Editing a nanobody against a peptidoglycan binding-like domain

The target is a peptidoglycan binding-like domain-containing protein from Nostocales, or possibly one domain of it. The nanobody's site spans helices and neighbouring loops, with exposed backbone, a tyrosine and several charged side chains.

Target sequence: MEPEVQASAVRELPSVKRGDTGSSVRLLQNILISLGYLERNLNTGNFLEQTDEAVRSFQADNGLRVDGIVGPRTWDVLGGLLWE

Starting nanobody: EVQLVESGGGLVQPGGSLRLSCAASGFTFSDYFMYWVRQAPGKGLEWVATIFKSGRKKYYVDSVKGRFTISRDNAKKSLYLQMNSLRAEDTAVYYCARGLRPGGPGGRDLSYIDYRGQGTLVTVSS

Structure prediction before any mutation:
Amino acid sequence: MEPEVQASAVRELPSVKRGDTGSSVRLLQNILISLGYLERNLNTGNFLEQTDEAVRSFQADNGLRVDGIVGPRTWDVLGGLLWE
Amino acid sequence: EVQLVESGGGLVQPGGSLRLSCAASGFTFSDYFMYWVRQAPGKGLEWVATIFKSGRKKYYVDSVKGRFTISRDNAKKSLYLQMNSLRAEDTAVYYCARGLRPGGPGGRDLSYIDYRGQGTLVTVSS
Repeated sequence: MEPEVQASAVRELPSVKRGDTGSSVRLLQNILISLGYLERNLNTGNFLEQTDEAVRSFQADNGLRVDGIVGPRTWDVLGGLLWE
Repeated sequence: EVQLVESGGGLVQPGGSLRLSCAASGFTFSDYFMYWVRQAPGKGLEWVATIFKSGRKKYYVDSVKGRFTISRDNAKKSLYLQMNSLRAEDTAVYYCARGLRPGGPGGRDLSYIDYRGQGTLVTVSS
């Protein structure tokens, strides 16, 4: 199935995984901190071992594939929980 | 109706071990973060440990790290606390509790708990 927005100016958040850096990683880290999966001081912008374990724990808790990769499905679940 | 029923408490000598159990019913156990909290005689509630829905993520209060292990069996709707190397300071009523949120790192915010059992007494004494 093709992504809903593939033909528009709206883009999906980039997939992030261990080894990645930047603003998308910091956003992920802030969300994980607010949900209790990551320690408060780890919003570093660097996707390292502790962020990887936090993602995997989040994925396991939410019935997602536990691969440590934050792709469209993991981003969707993260976004949904912020509205609760 | 929601029920959390703790068992396994008792009298034990310092250095000994106990395993606490909590049987859950009346709700979808796997949808909840689970907690052990305790209350020593004459003291307020103290958070002890939190375990996330899948059992993968766990947090402990510093005073019990390396001695206590929280675990869960979602198929049996059961929560456990293995307590080793017990000390007199561990004497308390231990409560099984649930919440829809994990209470953040360190688990100190007890306001995330929405139901707590009636407790089981652990006495560590010579």

Every structure here is a computed model, and every binding outcome is a prediction drawn from it, not a measurement. Numbering is sequential along each chain, with no antibody scheme.

At the start, the binder's CDR2 loop supplies most contacts. Its Phe52, Lys57 and Tyr59 gather around target Gly36 and Tyr37, its Lys53 and Ser54 meet target Asp61, and its Arg56 pairs with target Glu53. In CDR3, Arg101 hydrogen-bonds to the backbone of target Glu84. Each round edits the best binder so far, called the parent.

Round 1 puts asparagine in place of Arg56, arginine in place of Gly104 and asparagine in place of Pro105. The predicted grip on the target loosens sharply. No reliable pose emerges, so the new contacts are unknown. Neutral asparagine cannot keep the salt bridge to target Glu53, though the CDR3 edits may also contribute.

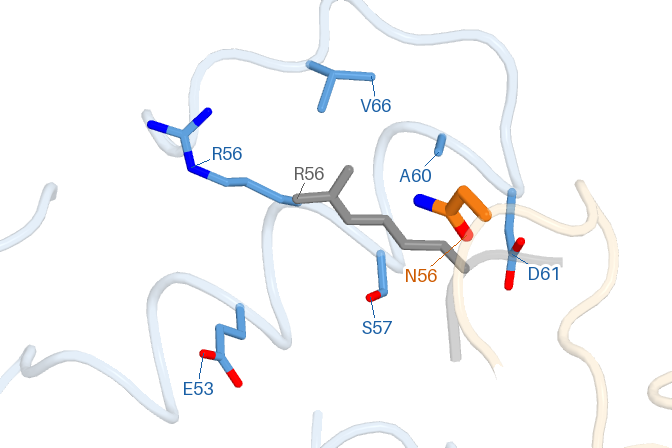
Asparagine (orange, new) in place of Arg56 (gray, old), near target Glu53, Arg56 and Ser57 (blue). Only one of the repeated predictions is pictured each time, with dashes for its possible hydrogen bonds; the text follows the consensus of the predictions, so the two can differ.

Round 2 puts valine in place of Pro102 and glycine in place of Pro105. Binding is expected to increase, and this variant becomes the parent. Both positions only graze the target, before and after, but binder Gly104 gains a backbone-to-backbone hydrogen bond with target Ser34, and binder Lys53 a backbone hydrogen bond to target Asp61. Proline restricts the chain, so removing these rings may let CDR3 settle differently.

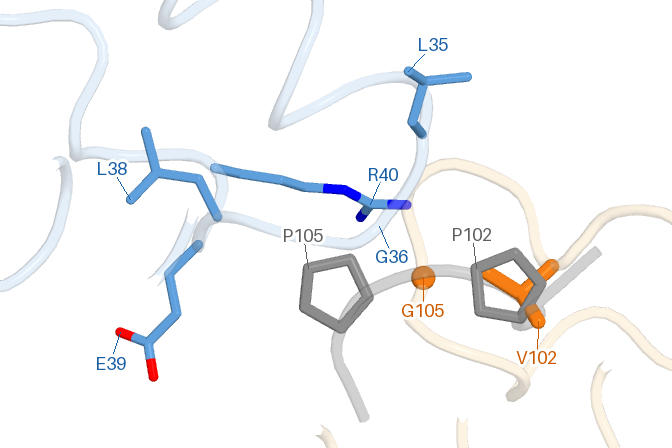
Valine in place of Pro102 and glycine in place of Pro105, near target Leu35, Gly36 and Arg40.

Round 3 puts aspartate in place of Ser30, proline in place of Gly104 and glutamate in place of Gly107. The predicted outcome is a gain of affinity, and all three carry forward. Position 107, previously without steady contact, forms a salt bridge with target Arg40. Pro104 rests against target Ser34 where glycine made a hydrogen bond, and binder Gly105 now bonds backbone to backbone with target Ile33. Position 30, in CDR1, still has no lasting contact. Charge pairing and a stiffer loop are plausible causes, but neither is isolated.

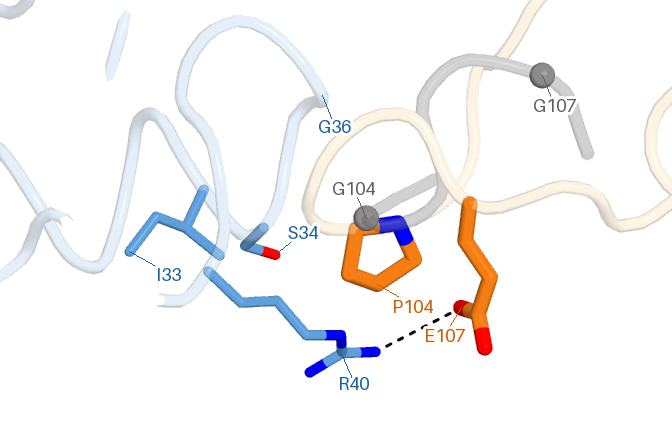
Proline in place of Gly104 and glutamate in place of Gly107, near target Ile33, Ser34 and Arg40.

Round 4 puts alanine in place of Phe52 and tyrosine in place of Ser54. The modelled grip weakens greatly, with no dependable pose. Alanine lacks the ring that covered target Gly36 and Tyr37, while tyrosine is probably too bulky where serine hydrogen-bonded to target Asp61.

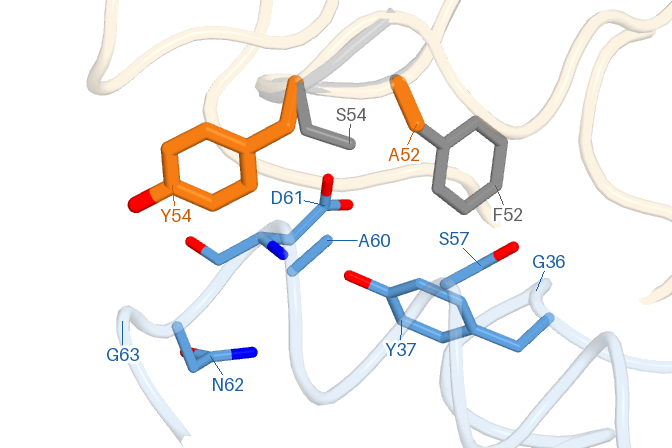
Alanine in place of Phe52 and tyrosine in place of Ser54, overlaid on the parent's pose near target Tyr37 and Asp61.

Round 5 tries leucine in place of Phe52 and methionine in place of Arg56. Binding is expected to fall far below the parent's. Leucine reaches target Tyr37 but loses Gly36. Methionine still lies against target Arg56 and Ser57 but has no charge for Glu53. Binder Lys57 trades a hydrogen bond to the target's Tyr37 backbone for a salt bridge with target Glu39, which binder Tyr59 also now touches. These new contacts apparently cannot repay the losses.

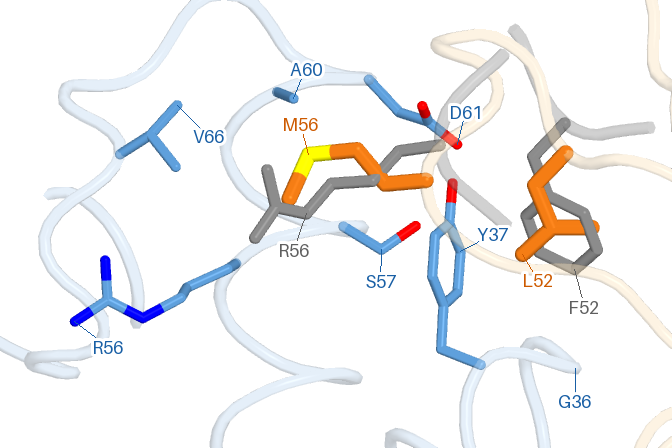
Leucine in place of Phe52 and methionine in place of Arg56, near target Gly36, Tyr37 and Ser57.

Round 6 puts proline in place of Val102 and asparagine in place of Arg108. Predicted affinity rises, making this the parent. The restored proline only brushes target Leu35, and position 108 has no steady contact either way. Elsewhere, binder Lys57 settles against target Tyr37 and binder Arg101 against target Leu35, while binder Lys53 loses its backbone hydrogen bond. The benefit seems indirect, perhaps through loop shape.

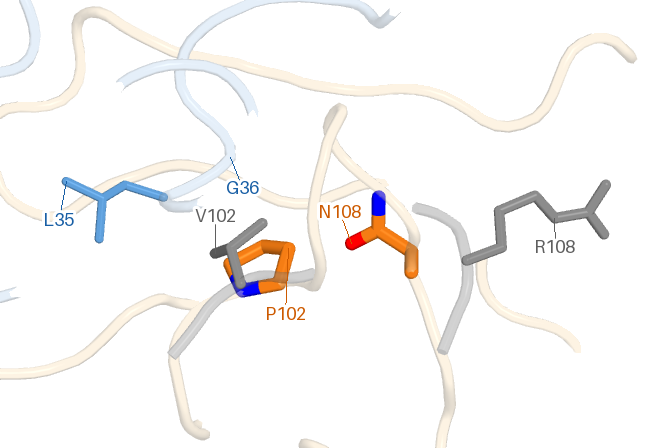
Proline in place of Val102 and asparagine in place of Arg108, with target Leu35 and Gly36.

Round 7 puts lysine in place of Arg56, glycine in place of Tyr59 and methionine in place of Gly103. The predicted hold slackens drastically, and the pose is uncertain. Lysine keeps the positive charge, but glycine removes the side chain that touched and hydrogen-bonded to target Gly36, a likely cost.

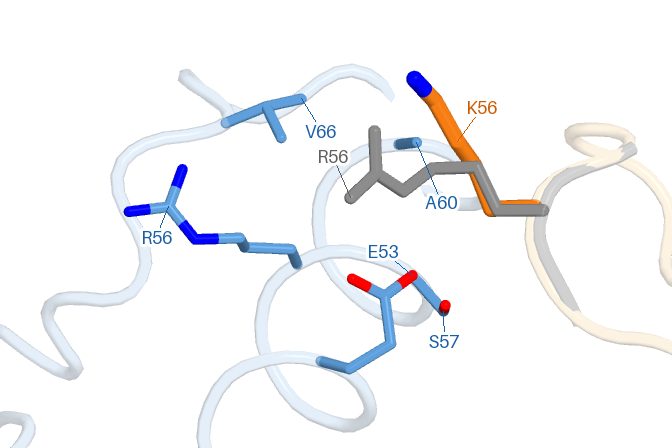
Lysine in place of Arg56, overlaid on the parent's pose near target Glu53 and Ser57.

Round 8 tries leucine in place of Phe52, lysine in place of Tyr59 and glutamine in place of Arg101. Binding is expected to decrease steeply, and no convincing complex forms. Losing the rings around target Gly36, along with arginine's contact with target Leu35, may leave too little packing there.

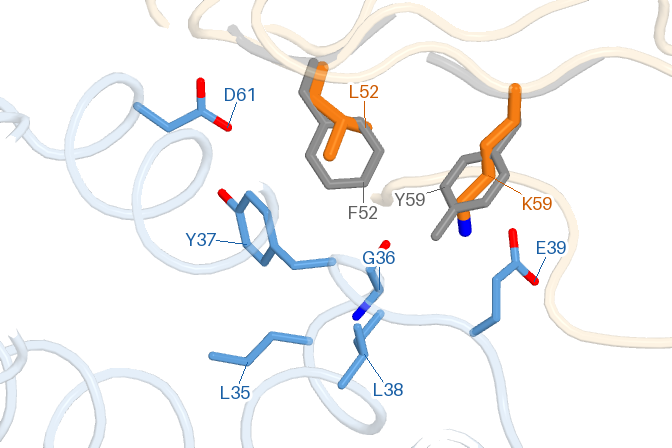
Leucine in place of Phe52 and lysine in place of Tyr59, overlaid on the parent's pose near target Gly36 and Tyr37.

Round 9 puts arginine in place of Phe52 and glycine in place of Ser54. The prediction is a large loss of affinity, without a settled pose. Arginine brings charge where a nonpolar ring met target Tyr37, and glycine has no hydroxyl for target Asp61. Either could be costly.

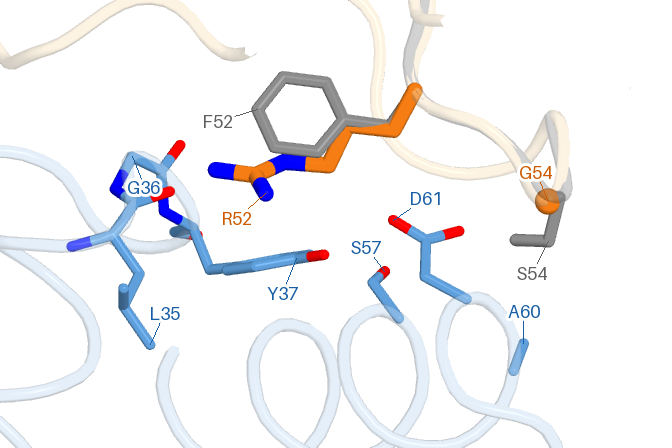
Arginine in place of Phe52 and glycine in place of Ser54, overlaid on the parent's pose near target Tyr37 and Asp61.

Round 10 puts histidine in place of Phe52, serine in place of Arg56 and methionine in place of Pro104. The computed grip loosens markedly, and the binder cannot be placed reliably. Histidine is aromatic but more polar, serine cannot form a salt bridge with target Glu53, and methionine probably relaxes the loop beside target Ser34.

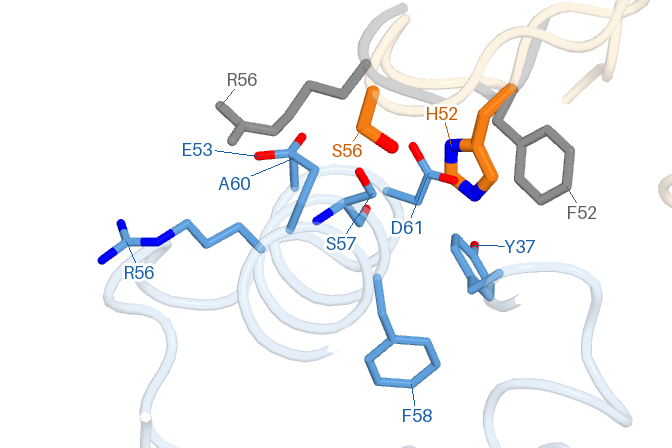
Histidine in place of Phe52 and serine in place of Arg56, overlaid on the parent's pose near target Tyr37 and Glu53.

Round 11 tries tryptophan in place of Lys57 and aspartate in place of Pro104. Expected binding drops far below the parent's, leaving no trustworthy pose. Tryptophan may crowd target Tyr37, where slender lysine both packed and hydrogen-bonded, and aspartate may poorly replace proline's ring against target Ser34.

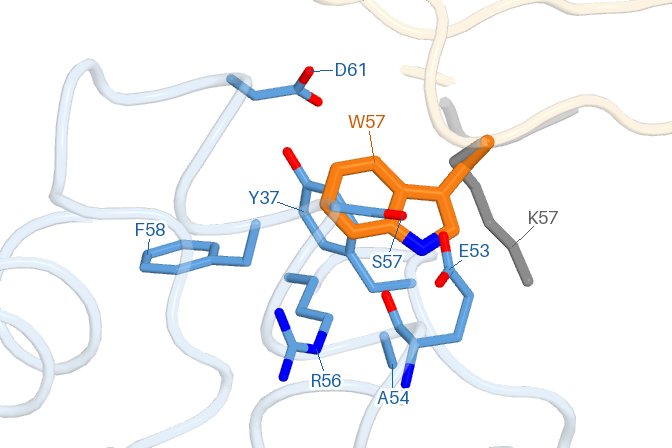
Tryptophan in place of Lys57, overlaid on the parent's pose near target Tyr37 and Ser57.

Round 12 puts lysine in place of Phe52 and tyrosine in place of Arg56. A large loss of affinity is predicted, with the pose unresolved. Ring and charge have effectively swapped places, presumably suiting neither target Tyr37 nor target Glu53.

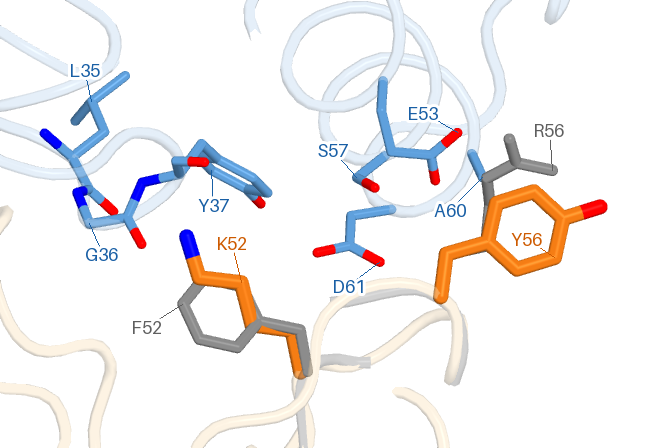
Lysine in place of Phe52 and tyrosine in place of Arg56, overlaid on the parent's pose near target Tyr37 and Glu53.

Round 13 puts arginine in place of both Phe52 and Lys53, and asparagine in place of Gly105. The modelled grip is far weaker, and the placement doubtful. Position 53 stays positive beside target Asp61, but the ring against target Tyr37 is gone, and asparagine may disturb the backbone bond to target Ile33.

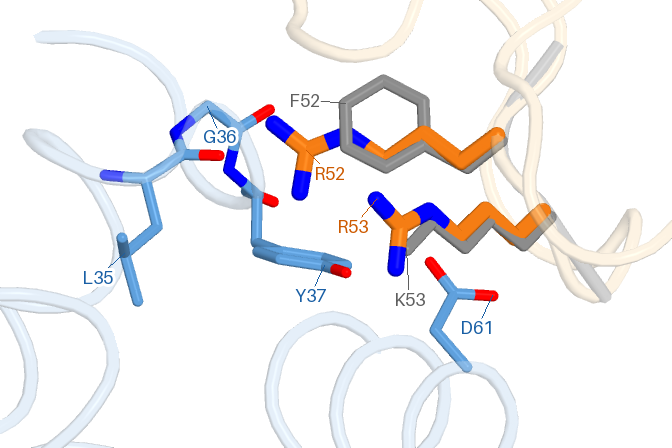
Arginine in place of Phe52 and Lys53, overlaid on the parent's pose near target Tyr37 and Asp61.

Round 14 tries histidine in place of Phe52 and lysine in place of Ser54. Binding is expected to decrease greatly, and no clear pose appears. Lysine might seem a natural partner for target Asp61, but it may not fit where small serine sat. The more polar ring could equally be responsible.

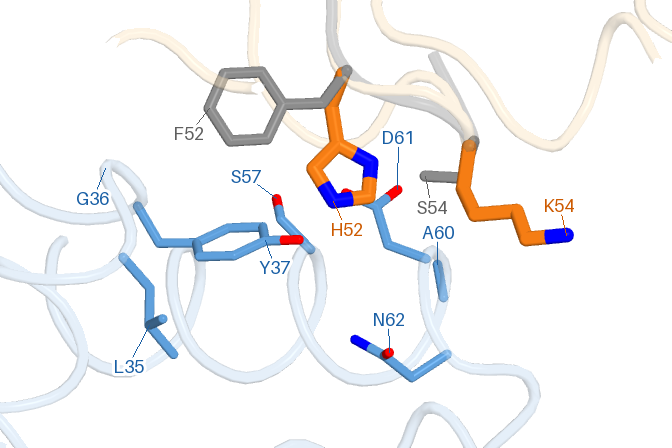
Histidine in place of Phe52 and lysine in place of Ser54, overlaid on the parent's pose near target Tyr37 and Asp61.

Round 15 puts isoleucine in place of Lys53, methionine in place of Ser54 and tyrosine in place of Gly106. Predicted affinity falls heavily, without a credible pose. Target Asp61 would face greasy side chains instead of polar partners, and tyrosine adds bulk where glycine skimmed target Gly36.

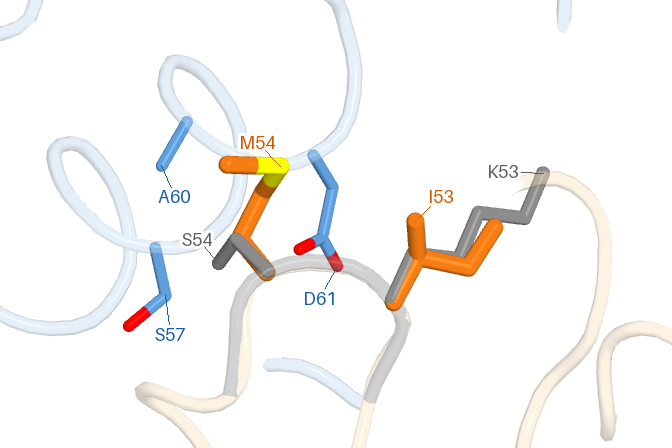
Isoleucine in place of Lys53 and methionine in place of Ser54, overlaid on the parent's pose near target Ala60 and Asp61.

Round 16 puts valine in place of Pro102 and phenylalanine in place of Pro104. The predicted grip loosens sharply. Position 102 still grazes target Leu35, but Phe104 lies on target Gly36 instead of Ser34. Binder Gly105 loses its bond to target Ile33, and binder Arg101 leaves target Leu35. Earlier parents tolerated Val102, so a loop displaced by phenylalanine is the likelier explanation, though unproven.

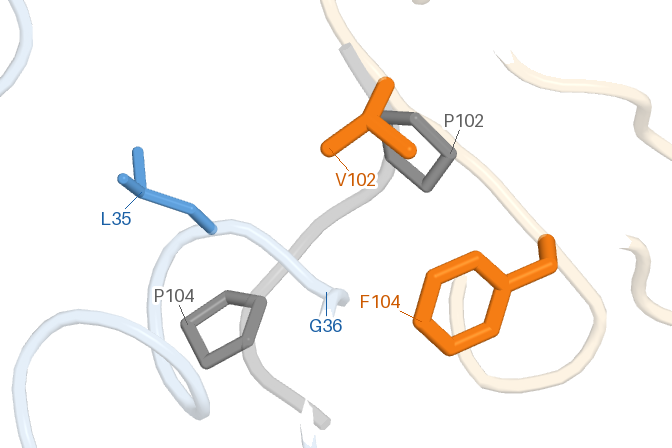
Valine in place of Pro102 and phenylalanine in place of Pro104, near target Leu35 and Gly36, with the parent overlaid on the new pose.

Round 17 tries arginine in place of Phe52, valine in place of Lys57 and phenylalanine in place of Arg101. Binding is expected to be far weaker, and the pose is unreliable. The edits probably disrupt packing from target Leu35 through Tyr37, and valine's side chain cannot hydrogen-bond to that backbone.

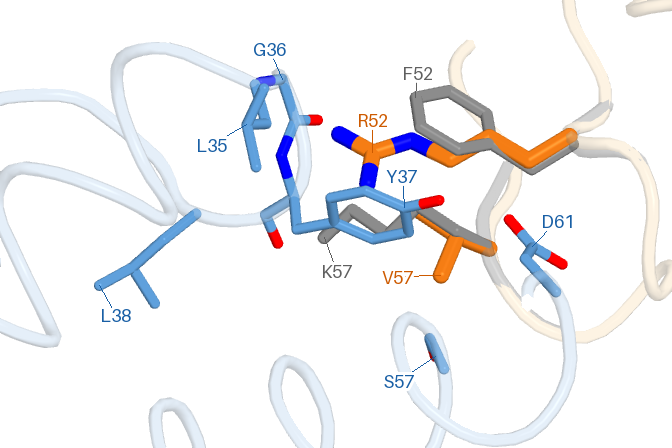
Arginine in place of Phe52 and valine in place of Lys57, overlaid on the parent's pose near target Gly36 and Tyr37.

Round 18 puts isoleucine in place of Lys53 and tyrosine in place of Lys57. The predicted outcome is a large loss of affinity, with no firm placement. Isoleucine removes a positive charge beside target Asp61, and rigid tyrosine may miss lysine's hydrogen bond to target Tyr37.

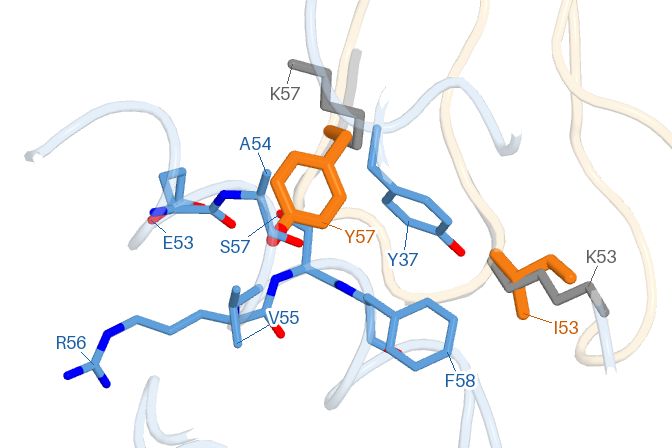
Isoleucine in place of Lys53 and tyrosine in place of Lys57, overlaid on the parent's pose near target Tyr37 and Ser57.

The best design comes from round 6 and is predicted to bind far better than the start. It carries Asp30, Pro104, Gly105, Glu107 and Asn108, with position 102 back to proline.

Final nanobody: EVQLVESGGGLVQPGGSLRLSCAASGFTFDDYFMYWVRQAPGKGLEWVATIFKSGRKKYYVDSVKGRFTISRDNAKKSLYLQMNSLRAEDTAVYYCARGLRPGPGGENDLSYIDYRGQGTLVTVSS

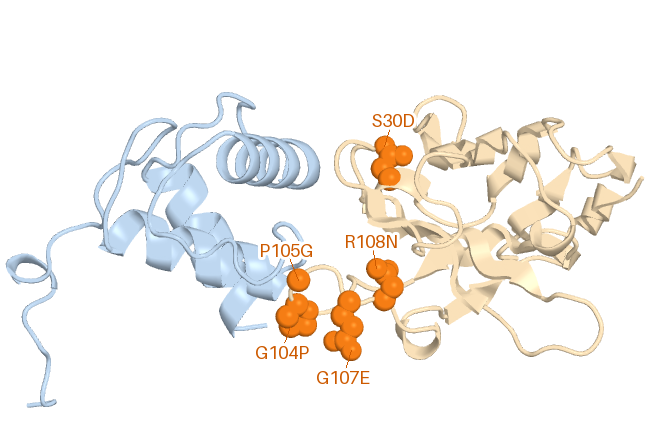
The final complex, with the target pale blue, the binder pale orange and side chains changed from the start as orange spheres.

The predictions favor keeping the binder's CDR2 intact. That means aromatic Phe52 and Tyr59 and slender Lys57 around target Gly36 and Tyr37, positive Lys53 and small, polar Ser54 at target Asp61, and Arg56 paired with target Glu53. In CDR3 they favor long Arg101 against target Leu35, compact Pro104 and Gly105 along target Ser34 and Ile33, and possibly an acid at 107, although its salt bridge is not among the final contacts. They disfavor stripping CDR2 of its rings or charges, greasy residues facing target Asp61, and bulk at binder positions 54 and 104. Because edits always come in groups, each single-position preference remains an inference.